# Designing a minibinder against an Aeropyrum PPC domain

The target was a PPC domain-containing protein from Aeropyrum.

Target sequence: MARRLPSSPGRVYAVKIDEGEDVHSVLSSLAEAEDLGFAMVTGIGGMAEATVAFYSPPEATYYTVDVKPPEGRVIEVAAMTGNIVKTSQGYSVHIHVALGVSPGKSISGHLVKGVVKPFMEVFVVELVSGQGTPGTSVFDHREGFKASYKRLE

Starting minibinder sequence: KPTFEDLLRDPERRRLTAELSRATDAAVEAGIVPEYVGGDDPAAKRYREAKSAWFDFLREWRARR

All structures, and every gain, loss or lack of change in binding, were estimated by computation and not measured.

## The binder's second helix and the following loop

The first candidate changed binder isoleucine 32 to methionine, at a loop position that only grazed target Tyr149. Computed binding was essentially unchanged, and the starting design remained the parent, the design on which further replacements were made. Met32 formed a backbone-to-backbone hydrogen bond with Tyr149, while neighboring binder Val33 lost touch with target Ala147 and Ser148. These shifts may have canceled out.

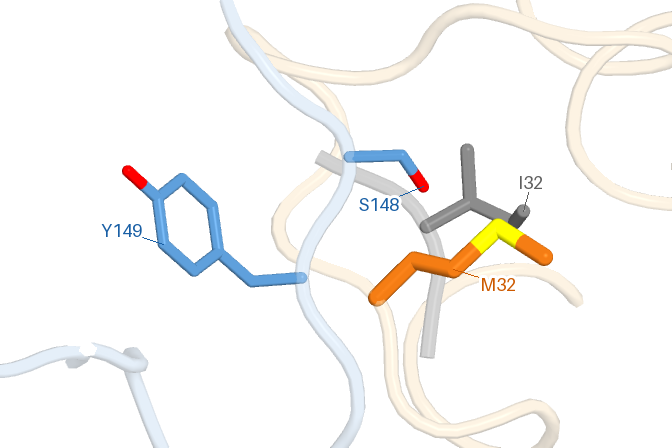
Binder isoleucine 32 to methionine beside target Ser148 and Tyr149, with the old side chain gray, the new one orange and target residues blue. These views use one predicted model apiece and draw its polar contacts as dashes; the text counts only contacts that most of the models share.

In the second helix, aspartate 25 to glutamate altered the binder's salt bridge partner for target Lys113. This candidate was predicted to bind far more weakly, and it could not be placed reliably on the target. Glutamate keeps the charge but is one methylene longer, so the pairing probably depended on reach as well as charge.

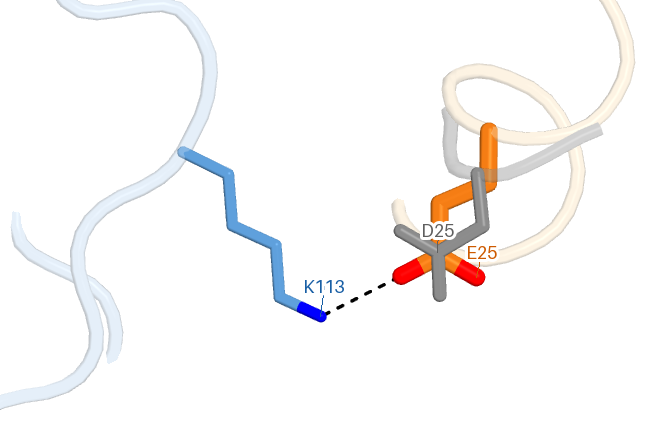
Binder aspartate 25 to glutamate, with target Lys113.

Valine 33 to threonine was combined with leucine 58 to isoleucine. Binder Val33 had rested against target Ala147, Ser148 and Tyr149, and Leu58, in the third helix, against target Ser29 and Glu32. The pair scored below the parent, with no dependable binding geometry. Threonine puts a hydroxyl into a packing contact, and isoleucine's early branch suits a helix less well, so either could have been responsible.

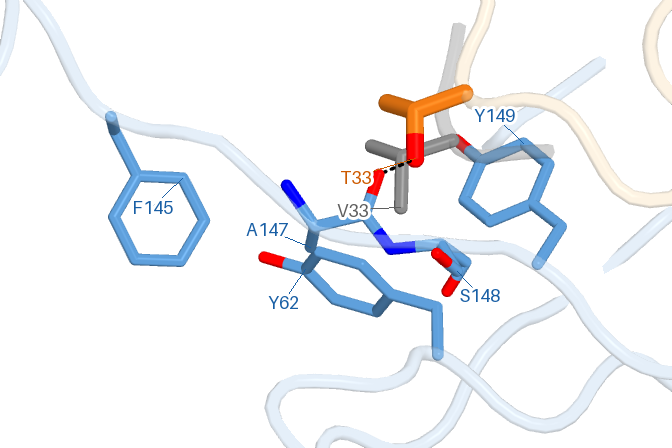
Binder valine 33 to threonine, with target Tyr62, Phe145 and Ala147 to Tyr149.

## Around the target helix and the edges of the site

Another candidate joined phenylalanine 4 to threonine with arginine 13 to alanine. Binder Phe4, in the first helix, had covered target Ser29 and Leu30. Arg13, in the second, had formed a salt bridge with target Glu21 and hydrogen bonds with Ser25 and Ser29. Computed binding went down sharply, and the binder's position became uncertain. An aromatic contact and a polar network were removed together, so their separate costs could not be judged here.

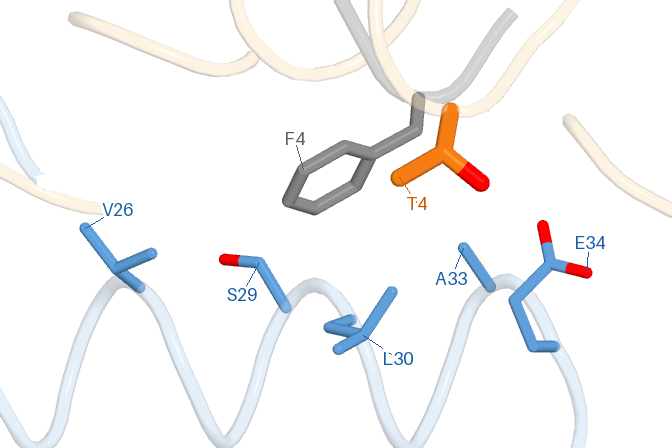
Binder phenylalanine 4 to threonine, with target Val26, Ser29, Leu30, Ala33 and Glu34.

Arginine 59 to leucine affected a residue of the binder's third helix that just brushed target Glu32 and Gln89. The replacement was predicted to destabilize the complex, and no trustworthy arrangement emerged. Such faint contacts hardly explained the loss, although a positive charge near Glu32 may have helped from a distance.

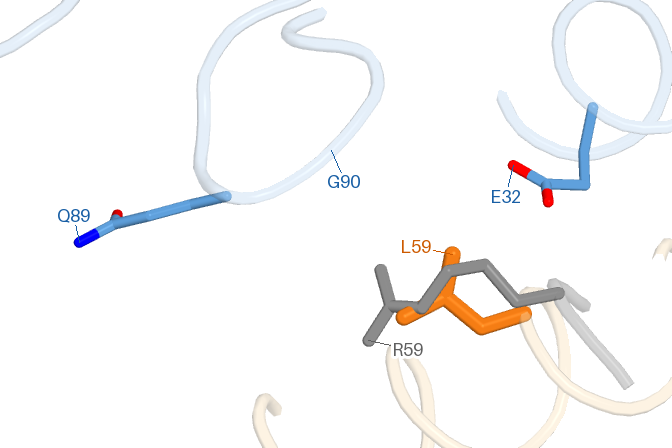
Binder arginine 59 to leucine, with target Glu32, Gln89 and Gly90.

Back in the second helix, glutamate 29 to serine replaced the binder residue that formed a salt bridge with target Arg151. The candidate scored level with the parent and was not kept. Ser29 of the binder made no lasting contact, and some packing shifted around the adjoining loop. The bridge was apparently dispensable, as exposed ion pairs often are when water can solvate both partners.

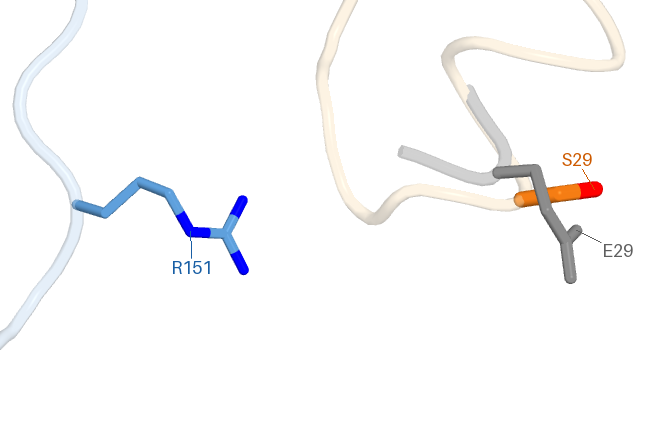
Binder glutamate 29 to serine, with target Arg151.

Phenylalanine 4 to glutamine was tried alone, exchanging the binder ring that lay on target Ser29 and Leu30. Predicted binding was much weaker, and the model gave no convincing placement. Replacing Phe4 was therefore enough for a large loss. Glutamine, like the earlier threonine, is polar and lacks a broad nonpolar face, which this patch probably required.

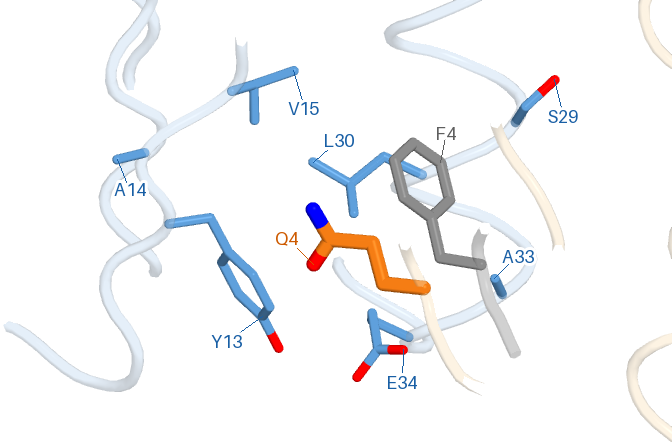
Binder phenylalanine 4 to glutamine, with target residues including Val15, Ser29, Leu30 and Ala33.

## The binder loop and the target's strands

Valine 33 to phenylalanine enlarged the binder side chain that lay along target Ala147 to Tyr149. This candidate was predicted to bind more tightly and became the new parent. Phe33 packed against Tyr62 and His110 on the target's strands, and binder Glu35 gained a hydrogen bond to His110. The larger hydrophobic group seemed to reach an aromatic surface that valine had left unused.

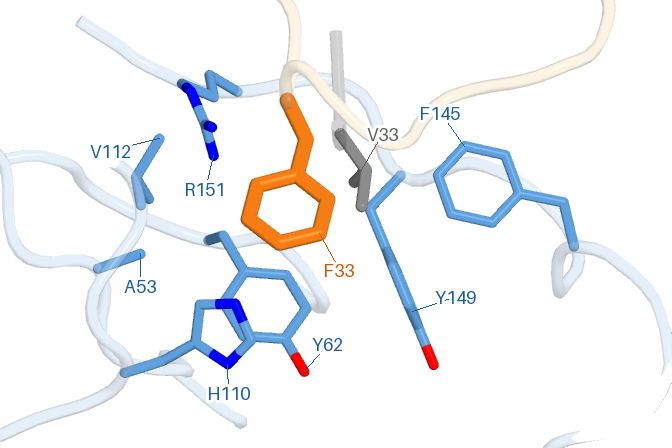
Binder valine 33 to phenylalanine, with target residues including Tyr62, His110, Val112 and Tyr149.

## Polar and aromatic contacts along the target helix

On this parent, arginine 13 to tyrosine was paired with arginine 62 to lysine. Binder Arg13 had engaged target Glu21 and Ser25. Arg62, in the third helix, had formed a salt bridge with target Glu32 while sitting near the like-charged Lys86. Computed binding went down. Tyr13 hydrogen-bonded to target Ser29 in place of the old partners, and binder Thr17 lost its hold on Ser25. Lys62 paired with both Glu32 and Asp35, which made position 13 the likelier cause, though not an isolated one.

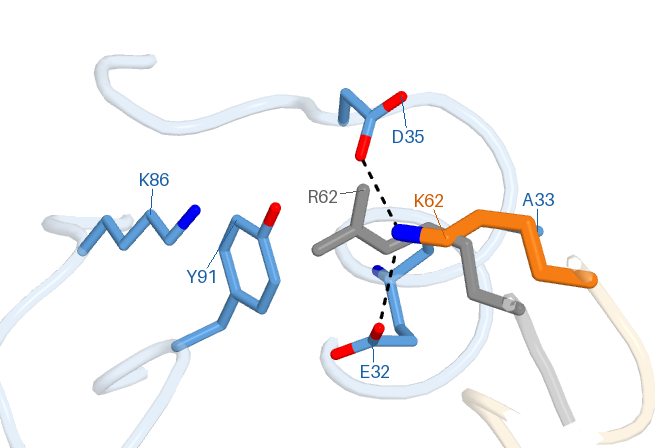
Binder arginine 62 to lysine, with target Glu32, Ala33, Asp35, Lys86 and Tyr91.

Arginine 13 to tyrosine was then made by itself, at the same binder contact with target Glu21 and Ser25. It scored far below the parent, and its position on the target was unresolved. A neutral ring cannot supply arginine's salt bridge, which plausibly explained the loss. The milder fall in the preceding candidate suggested that Lys62 had offset some of the damage.

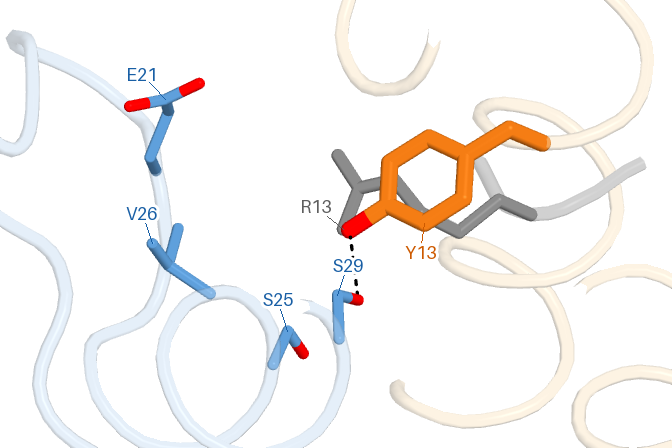
Binder arginine 13 to tyrosine, with target Glu21, Ser25, Val26 and Ser29.

In the binder's third helix, tryptophan 54 to phenylalanine changed a ring that pressed on target Ser25 and hydrogen-bonded to Ser28. The replacement was predicted to stabilize the complex and was carried forward alongside Phe33. Phe54 packed against both serines, binder Phe55 also reached Ser28, and binder Arg65 gained a salt bridge with target Glu34. The smaller ring may have let the helices sit more snugly, outweighing the lost hydrogen bond.

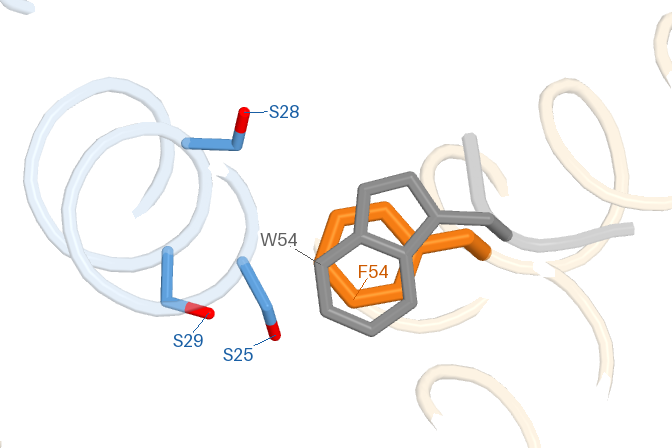
Binder tryptophan 54 to phenylalanine, with target Ser25, Ser28 and Ser29.

Next door, phenylalanine 55 to tyrosine added a hydroxyl to the binder ring touching target Ser28, Gly90 and Tyr91. Computed binding held steady, so the parent stayed. Tyr55 preserved the packing and added hydrogen bonds to Ser28 and the backbone of Tyr91. These perhaps only repaid the cost of taking the polar groups out of water.

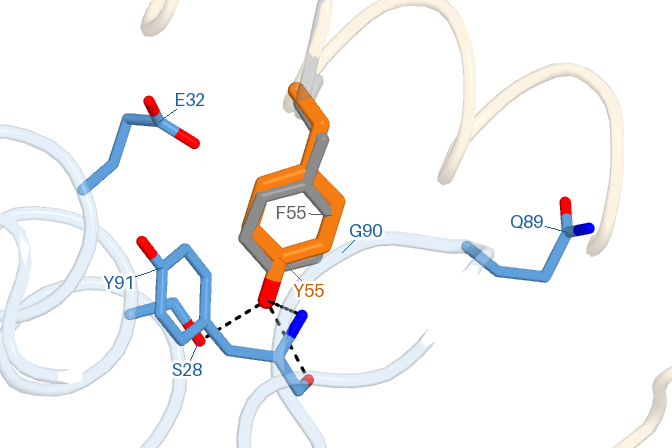
Binder phenylalanine 55 to tyrosine, with target Ser28, Glu32 and Gln89 to Tyr91.

Arginine 13 to tyrosine returned on the parent containing Phe54, where binder Arg13 still met target Glu21 and Ser25. The candidate was predicted to bind more weakly. Tyr13 hydrogen-bonded to target Ser29, but binder Thr17 lost its bond to Ser25, and Phe54 and Phe55 each gave up a packing contact. Arginine thus appeared to help seat the neighboring residues too.

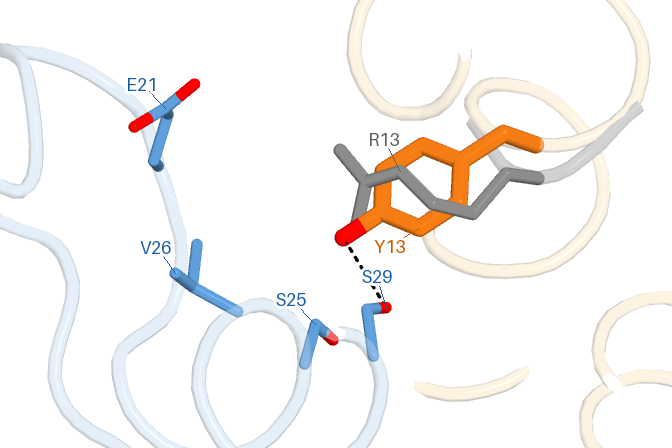
Binder arginine 13 to tyrosine in the Phe54 background, with target Glu21, Ser25, Val26 and Ser29.

## The margins of the interface

Threonine 24 to tryptophan placed a large ring in the binder's second helix, where threonine had scarcely reached target Val112. The resulting design scored below the parent. Trp24 did pack against Val112, as did binder Phe33, and binder Tyr36 met target Tyr62. These added contacts did not explain the decline, though the bulky ring may have strained the fit.

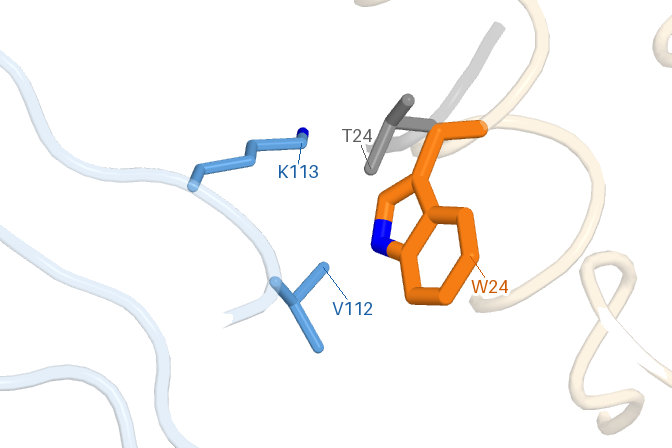
Binder threonine 24 to tryptophan, with target Val112 and Lys113.

Arginine 48 to histidine involved a third-helix position of the binder with no persistent target contact. The predicted stability of the complex stayed about the same, and the replacement was not retained. His48 also stayed clear of the target, so the position probably lay outside the working interface.

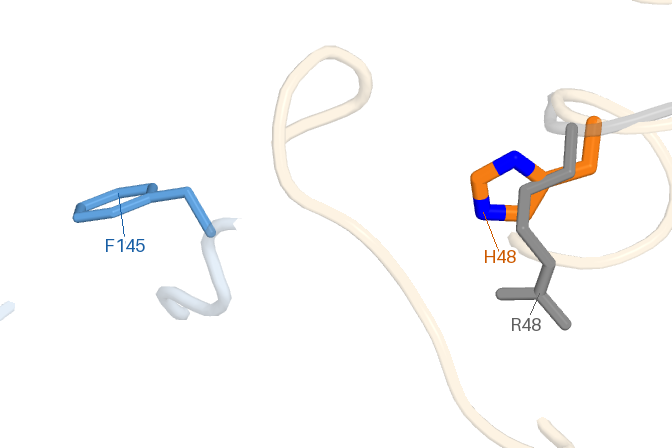
Binder arginine 48 to histidine, with target Phe145.

## The loop and the charged contacts at either end of the target helix

Phenylalanine 33 to leucine came together with arginine 62 to lysine. Binder Phe33 had been lying against target Tyr62. Binder Arg62 had touched target Ala33 and formed salt bridges with Glu32 and Asp35, close to Lys86. Computed binding went up, and this candidate became the parent. Leu33 contacted both Tyr62 and Tyr149, while Lys62 kept both bridges without the close approach to Lys86. Binder Trp61 and Arg65 each lost a contact. Better loop packing, less charge repulsion or both could have produced the gain, since neither replacement was tried alone.

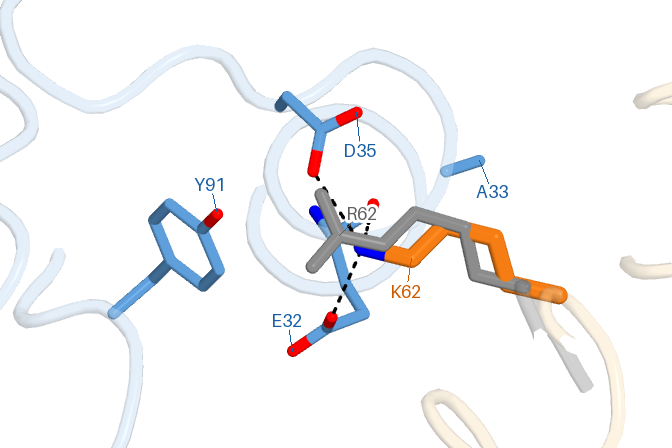
Binder arginine 62 to lysine, with target Glu32, Ala33, Asp35 and Tyr91.

With Leu33 and Lys62 in place, arginine 13 to tyrosine again altered the binder's link to target Glu21 and Ser25. It was predicted to destabilize the complex. Tyr13 only skimmed target Ser25, Val26 and Ser29, while binder Thr17 lost its hydrogen bond to Ser25 and Phe54 its packing on Ser28. As before, tyrosine seemed unable to sustain the network around arginine.

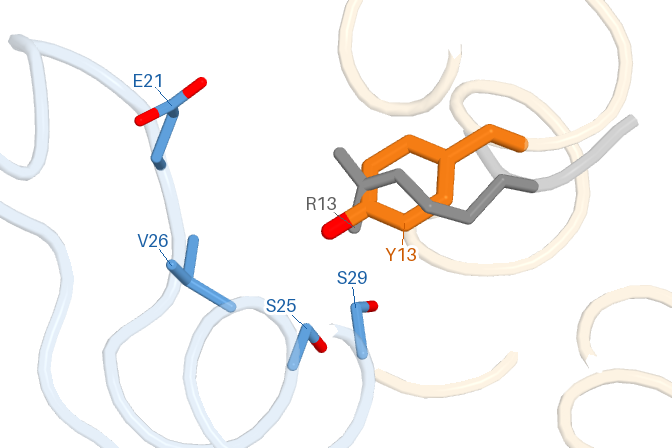
Binder arginine 13 to tyrosine in the Leu33, Phe54 and Lys62 background, with target Glu21, Ser25, Val26 and Ser29.

## What the target wants from a binder

The best design differed from the start by valine 33 to leucine, tryptophan 54 to phenylalanine and arginine 62 to lysine. It was predicted to bind far more tightly than the starting design, with a confidently modelled interface.

Its sequence was: KPTFEDLLRDPERRRLTAELSRATDAAVEAGILPEYVGGDDPAAKRYREAKSAFFDFLREWKARR

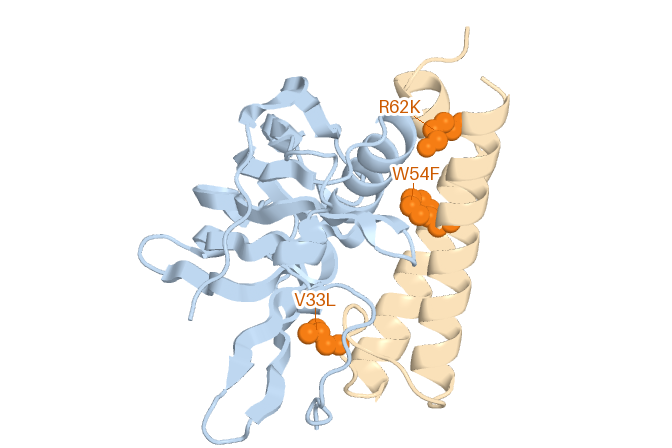
The whole final complex, with the target pale blue, the binder pale orange and side chains that differ from the start as orange spheres.

Along the target helix, the predictions favored aromatic packing flanked by specific charges. Binder Phe4 covered target Ser29 and Leu30, phenylalanine outperformed tryptophan at position 54, and either phenylalanine or tyrosine suited position 55. Binder Leu58 lay against target Ser29 and Glu32, though it was never tested alone. Binder Arg13 paired with target Glu21 and, with Thr17, held Ser25, while Arg59 and Lys62 supplied positive charge near target Glu32.

On the target's strands, the predictions favored the short acid Asp25 opposite Lys113, and a hydrophobic side chain larger than valine at binder position 33 against Tyr62. Binder positions 29, 32 and 48 tolerated the replacements tried.

The changes to avoid, on these estimates, were a polar residue at binder position 4, loss of arginine at 13, tryptophan at 24, a longer acid at 25 and leucine at 59. Extra hydrogen bonds or added bulk did not by themselves ensure tighter predicted binding.